Scientist: The site is a largely helical surface where greasy side chains mingle with polar and charged ones, so a binder must cover the former without stranding the latter. It belongs to the peptidase M15A C-terminal domain-containing protein of Prevotella amnii.

The target sequence is MYIKKVSVSGELIPLVKCYANFIGSIYHMVTGHVMVITSIRDGKHMKGSLHYVGKAFDVRSRDMSDSELTTFLHLVKQECDSRLDIVKESNHIHIEYDPH

Our starting minibinder, 63 residues long, is DKKKKKKLKELKKLKKKFKKKIVRLAKKYYKNISKKYLKEFIEENFEDLDESFKEKFEEILNQ

Backbone model:
Amino acid sequence: MYIKKVSVSGELIPLVKCYANFIGSIYHMVTGHVMVITSIRDGKHMKGSLHYVGKAFDVRSRDMSDSELTTFLHLVKQECDSRLDIVKESNHIHIEYDPH
Amino acid sequence: DKKKKKKLKELKKLKKKFKKKIVRLAKKYYKNISKKYLKEFIEENFEDLDESFKEKFEEILNQ
């Protein structure tokens, strides 16, 4: 389960939405808060970004303590598969579906 | 068509896999789960929960 900021536009493709819902459940179990998606297709990203095709999303990280963030990233990497790339950036976590 | 049916089957399999993982993780992290979310979790997963796990959650909900 998750919510989106009002500025977020566009939808995740169905498969990625399934990952997002699962990751949102992990977020809640770690923090007691609802995961907030801060970007999907909206905003300015690099040309060819997976955001523009509904295969990437950004997660608000400021509501997590350092220990909660560490636990969250560990659980997502452990419980999801290698089809997701997960990158912690300064103000958010970038998650994208990129199967190889 | 066949390609669309295969994608739908794969999506259903992934959802079932994630549901099992959520139940397992909730046994470890249940103290962090809000009462509202915990009630919804129990209702959605009632058939997959063992009896001792249900008793723990019912005790929390009744406090």

Colleague: All structures and binding changes here come from computation, not from measurement. Every mutation is in the binder, and the starting design is the current lead.

Scientist: First comes L14N/S34T. L14, in helix 1, touches target L15, C18 and Y19, while the backbone of loop residue S34 hydrogen-bonds to target H28. What happens?

Colleague: Predicted binding is far weaker, with no reliable placement of the binder. An amide probably suits that greasy patch poorly, though S34T may contribute.

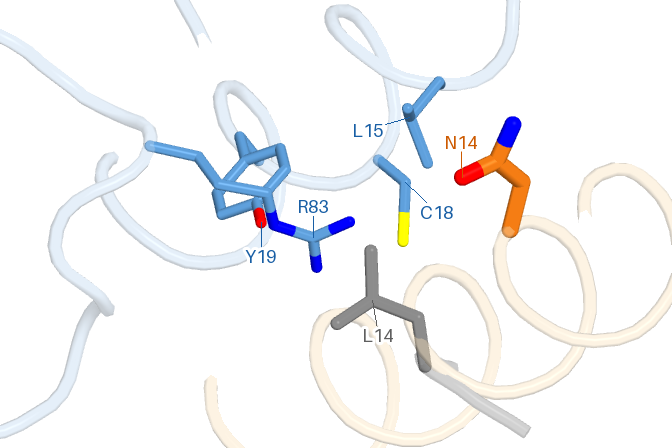
L14N, laid onto the earlier pose, is shown near target L15, C18 and Y19, with the old side chain gray, the new one orange and target residues blue. Each close-up shows one of several predicted models, with close polar atoms joined by dashes; some don't hold up in repeat predictions, and the text doesn't count them.

Scientist: And K21A/N45H? K21 rests against target F22 and pairs with target E79; N45, in helix 2, has no lasting partner.

Colleague: Predicted binding is essentially unchanged. A21 keeps the contact with target F22, and H45 finds no partner here. The salt bridge seems dispensable.

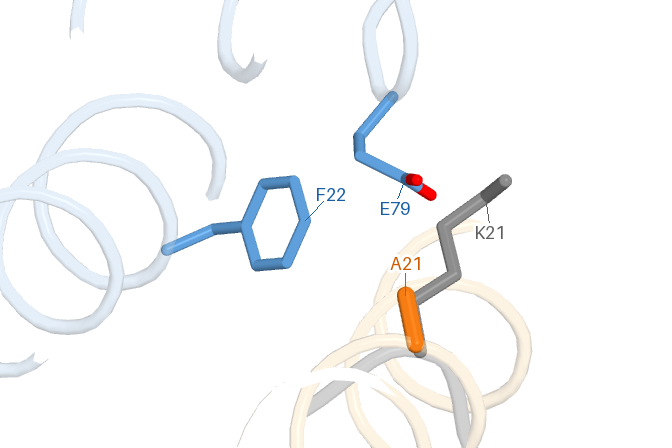
K21A is shown with target F22 and E79.

Scientist: R24K/Y29F alters an arginine paired with target E79 and a tyrosine against target M29 and L75. How does it fare?

Colleague: Predicted binding is reduced, and the binder shifts. K24 loses the salt bridge, while F29 touches target M29 and V30 but leaves L75. Either chemically modest change could be responsible.

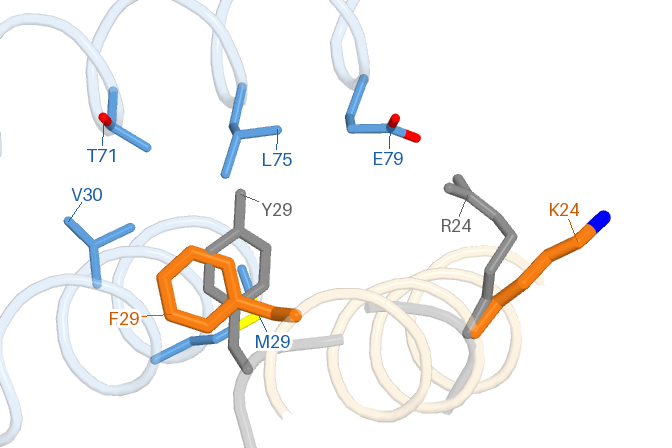
Y29F and R24K are shown with target M29, V30, L75 and E79.

Scientist: What about L25Q/N32E? L25 touches target M29 and E79, and N32 hydrogen-bonds from the loop to the backbone of target M29 and V30.

Colleague: Predicted binding is much weaker, and the arrangement becomes uncertain. Glutamine may cover methionine poorly, and glutamate cannot donate a hydrogen bond as asparagine can.

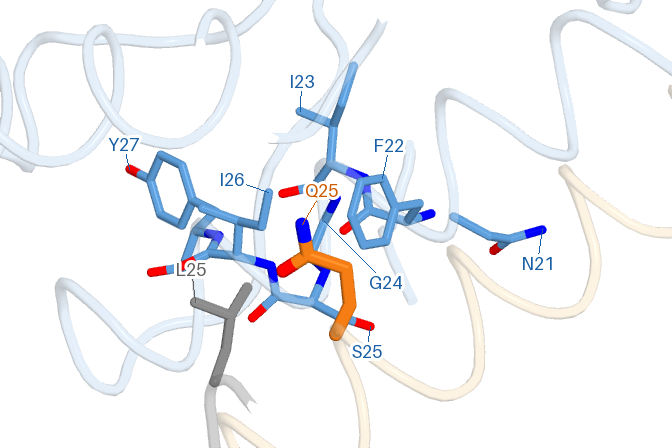
L25Q, laid onto the earlier pose, is shown near target F22, S25 and I26.

Scientist: K21R/Y29D revisits the lysine beside target F22 and E79 and the ring against target M29 and L75. The result?

Colleague: Predicted binding is sharply reduced, leaving no trustworthy structure. Arginine keeps the charge, so the likelier cause is a short acid replacing a ring on a hydrophobic surface.

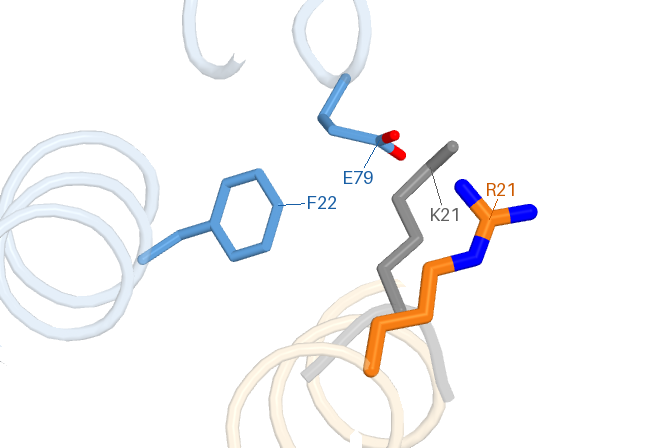
K21R, laid onto the earlier pose, is shown with target F22 and E79.

Scientist: Take L11F/L14Y. Both leucines touch target L15 and C18; L11 also reaches target P14, and L14 target Y19.

Colleague: The binder has no dependable position, and predicted binding is far weaker. Adding both rings may crowd this end of the interface.

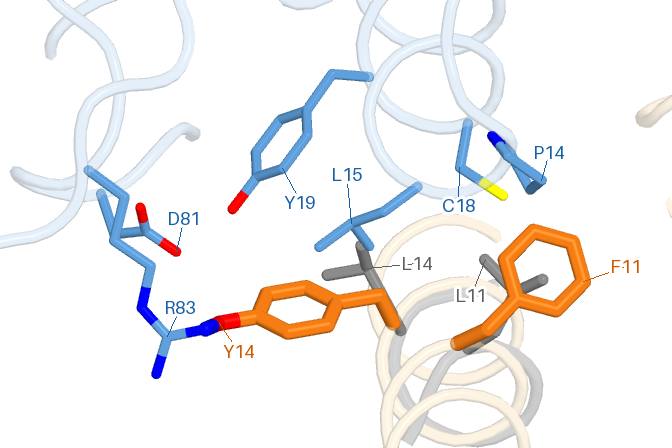
L14Y and L11F are shown with target P14, L15, C18 and Y19.

Scientist: And N32G/Y37F? N32 bonds to the backbone of target M29 and V30, while Y37 touches target M1 and H28 and hydrogen-bonds to target S25.

Colleague: Weaker binding is predicted. Neither new residue holds a contact, and the binder shifts, its Y30 bonding to the backbone of target H28 and M29. Losing the polar groups plausibly loosens the original arrangement.

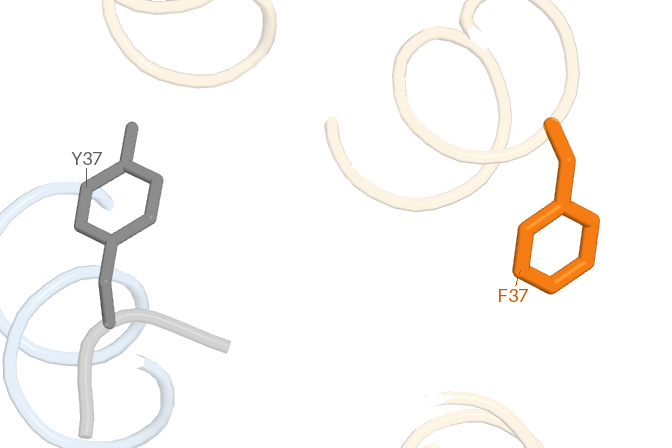
Y37F is shown with the old binder laid onto the new pose and no target residue close enough to draw.

Scientist: In F18W/R24M, the phenylalanine lies against target C18, Y19 and F22, and the arginine pairs with target E79. What follows?

Colleague: Predicted binding is greatly reduced, with no convincing complex. Tryptophan may be too bulky there, but the arginine's charge disappears too.

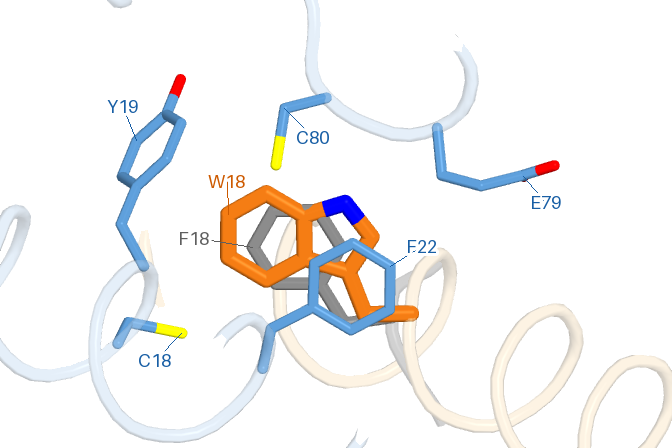
F18W is shown with target C18, Y19 and F22.

Scientist: Next is N45H/K56L. Both positions are in helix 2, and neither has a lasting target contact.

Colleague: Predicted binding is far stronger, and this becomes the current lead. The binder repositions: H45 touches target M1, S25 and H28, hydrogen-bonding to the latter two, while L56 takes over target P14, L15 and C18 from binder L11.

Scientist: Why did H45 find nothing before?

Colleague: Perhaps leucine on that hydrophobic patch draws helix 2 in, letting histidine reach its partners. Without K56L alone, the credit stays shared.

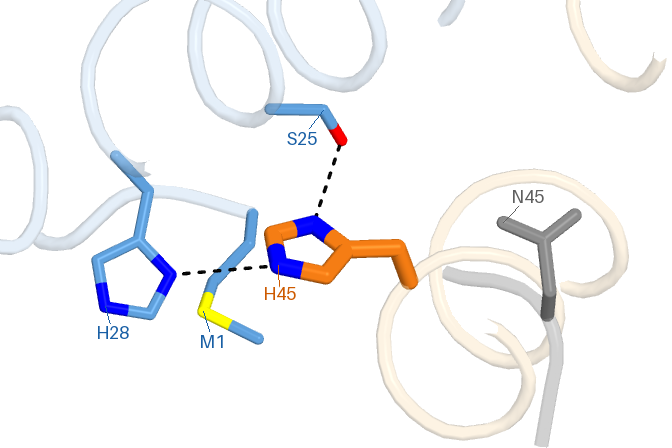
N45H is shown with target M1, S25 and H28, with the old binder laid onto the new pose.

Scientist: From that lead, I22L/L56I swaps isomers. I22 touches target F22, S25 and M29, and L56 covers target P14, L15 and C18.

Colleague: That gives weaker predicted binding. L22 loses target M29, I56 loses target L15, and hydrogen bonds from binder Y30 and D48 disappear. Branching may matter at either position.

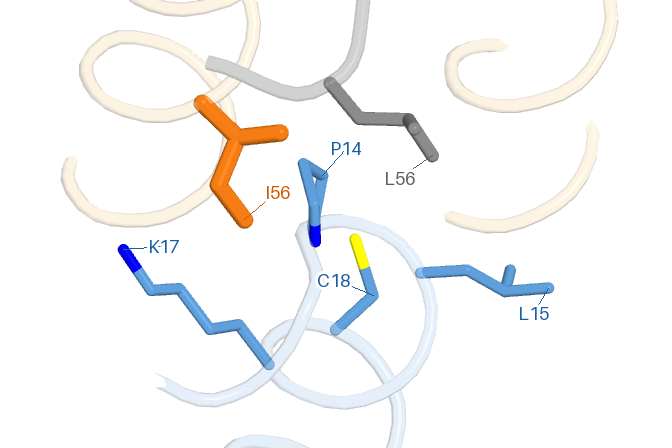
L56I is shown with target P14, L15 and C18.

Scientist: What of L14F/R24A? L14 now touches only target Y19, and R24 still pairs with target E79.

Colleague: Predicted binding is about the same. F14 stays against target Y19, and A24 makes no contact. This arrangement apparently accommodates the ring and can spare the salt bridge.

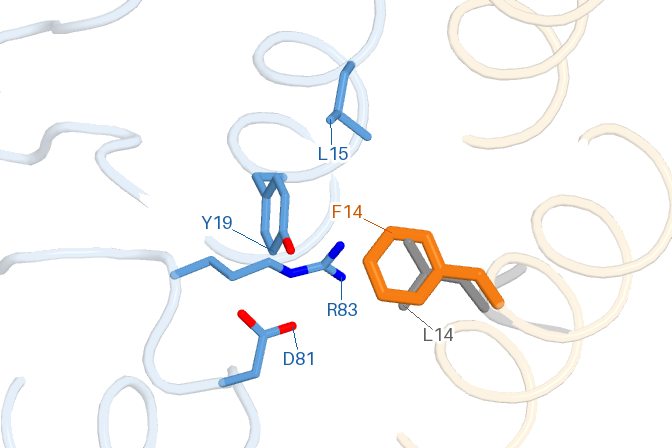
L14F is shown near target L15 and Y19.

Scientist: K17R/K21G changes binder K17, paired with target D81, and K21, beside target F22 and E79. Any effect?

Colleague: There is little change in predicted binding. R17 keeps the salt bridge and adds a hydrogen bond to the backbone of target E79, a residue G21 only grazes. As with alanine, the long side chain at 21 seems optional.

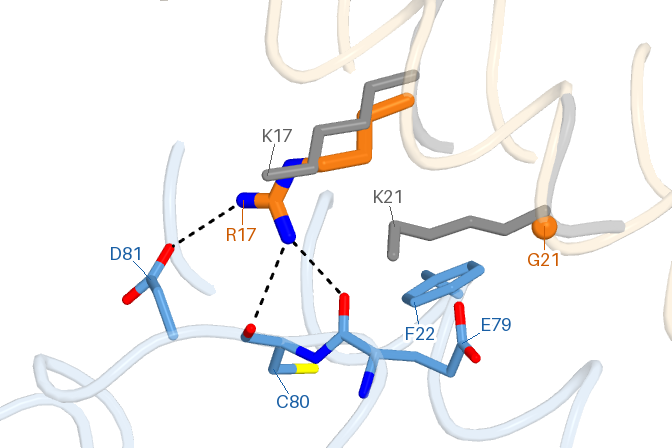
K21G and K17R are shown with target F22, E79 and D81.

Scientist: Consider Y30F/D48A. Y30, in the loop, touches target M29 and bonds to the backbone of target H28. D48 touches target M1, and its backbone bonds to target N21.

Colleague: Predicted binding is improved, making this the current lead. F30 stays on target M29 without the hydrogen bond, and A48 keeps the aspartate's contacts. Binder L25 gains target E79, and Y29 gains target T71. Shedding polar groups beside methionines may lower the cost of excluding water, though neither mutation is isolated.

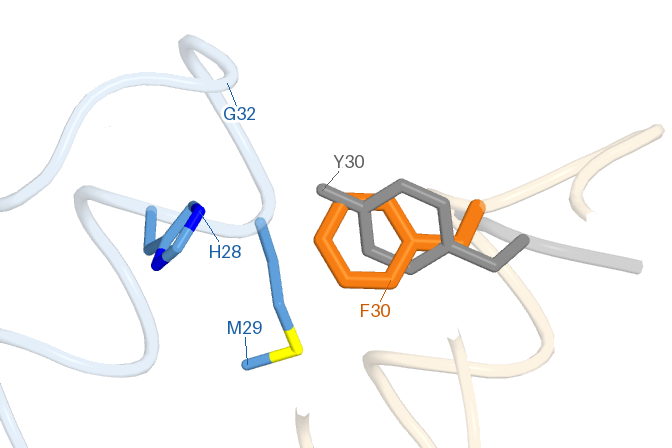
Y30F is shown with target H28 and M29.

Scientist: And F41H/L49M, in helix 2? F41 lies against target H28 and M29, and L49 against target N21 and F22.

Colleague: Here predicted binding is reduced. H41 merely brushes target H28, M49 keeps the leucine's partners, and binder L25 loses target M29 and E79. The cost might lie in that repacking, but which mutation drives it is unclear.

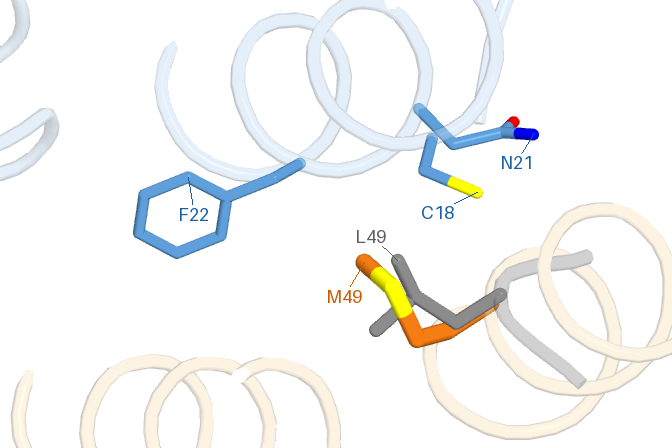
L49M is shown with target C18, N21 and F22.

Scientist: L25F/L56A enlarges the leucine touching target M29 and E79 and trims the one covering target P14, L15 and C18. How does that go?

Colleague: Predicted binding holds roughly level. F25 additionally reaches target L75, while A56 retains only target P14, so a gain may offset a loss. Lost coverage at 56 therefore need not explain the isoleucine design.

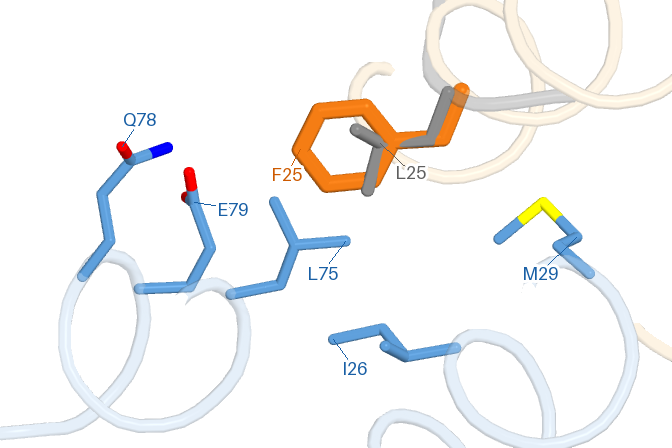
L25F is shown with target M29, L75 and E79.

Scientist: What about Y37L/F41H? Y37 now hydrogen-bonds to target H28, and F41 touches target H28 and M29.

Colleague: Predicted binding is effectively unchanged. L37 has no partner, H41 keeps target H28, and binder I22 and A26 pick up target M29. Histidine is tolerated here, which casts suspicion on L49M earlier without settling it.

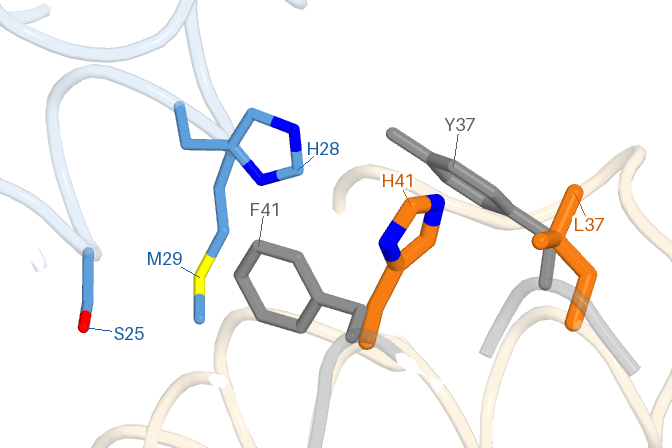
F41H and Y37L are shown with target S25, H28 and M29.

Scientist: Now R24Y/S52A. R24 pairs with target E79; S52 touches target K17 and C18 and hydrogen-bonds to target N21.

Colleague: The design stays about even in predicted binding. Y24 has no partner, and A52 keeps the packing without the hydrogen bond. Small size may matter more than the hydroxyl.

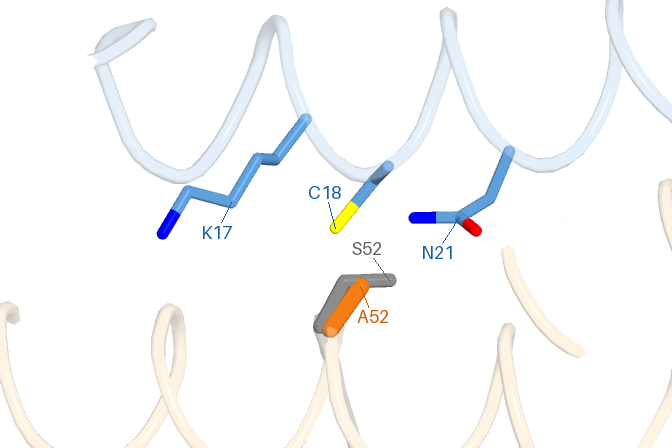
S52A is shown with target K17, C18 and N21.

Scientist: And L49F/E55Y? L49 sits against target N21 and F22, while E55 touches target P14 and pairs with target K17.

Colleague: Predicted binding is weaker. F49 keeps only target F22, Y55 keeps only target P14, and binder S52 loses target K17. A ring might fit poorly at either site, and a salt bridge is gone.

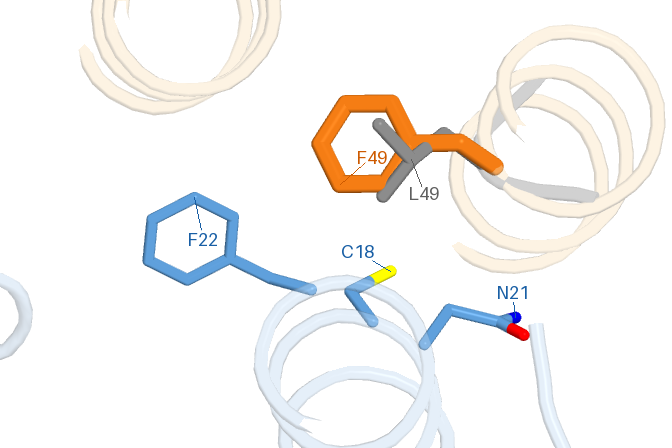
L49F is shown with target C18, N21 and F22.

Scientist: R24N/E55R changes the residues paired with target E79 and K17, respectively. What does that do?

Colleague: It leaves predicted binding practically unchanged, although neither new residue holds a contact. Both salt bridges appear expendable, pointing toward L49F as the previous design's problem.

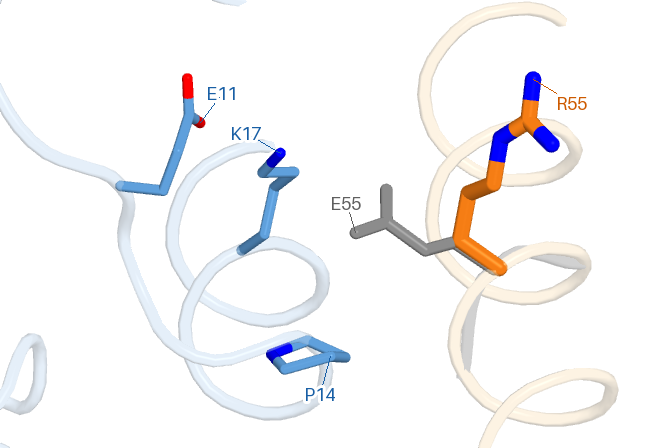
E55R is shown near target E11, P14 and K17.

Scientist: Which design is best overall?

Colleague: The one carrying Y30F/N45H/D48A/K56L, with far stronger predicted binding than the start and a confidently modelled interface.

Its sequence is DKKKKKKLKELKKLKKKFKKKIVRLAKKYFKNISKKYLKEFIEEHFEALDESFKELFEEILNQ

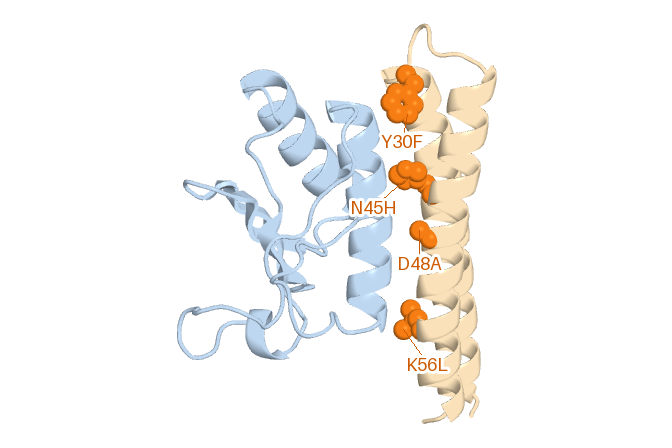
The final complex is shown with the target pale blue, the binder pale orange and side chains differing from the start as orange spheres.

Scientist: So what does this target want?

Colleague: The predictions favor both helices lying against it. In helix 1, that means hydrophobic residues at 14, 18, 22 and 25 along target Y19, F22 and M29, with tyrosine at 29 reaching target L75. In helix 2, they favor histidine at 45 bonding to target S25 and H28, together with leucine at 56 over target P14, L15 and C18. Leucine at 49 meets target F22, small residues suit 48 and 52, and phenylalanine at 30 covers target M29.

The salt bridges from binder 21, 24 and 55 look optional. Designs with polar replacements at 14, 25 or 29, tryptophan at 18, or methionine or phenylalanine at 49 have weaker predicted binding. Those are the choices to avoid, tentatively, since each came with a second mutation.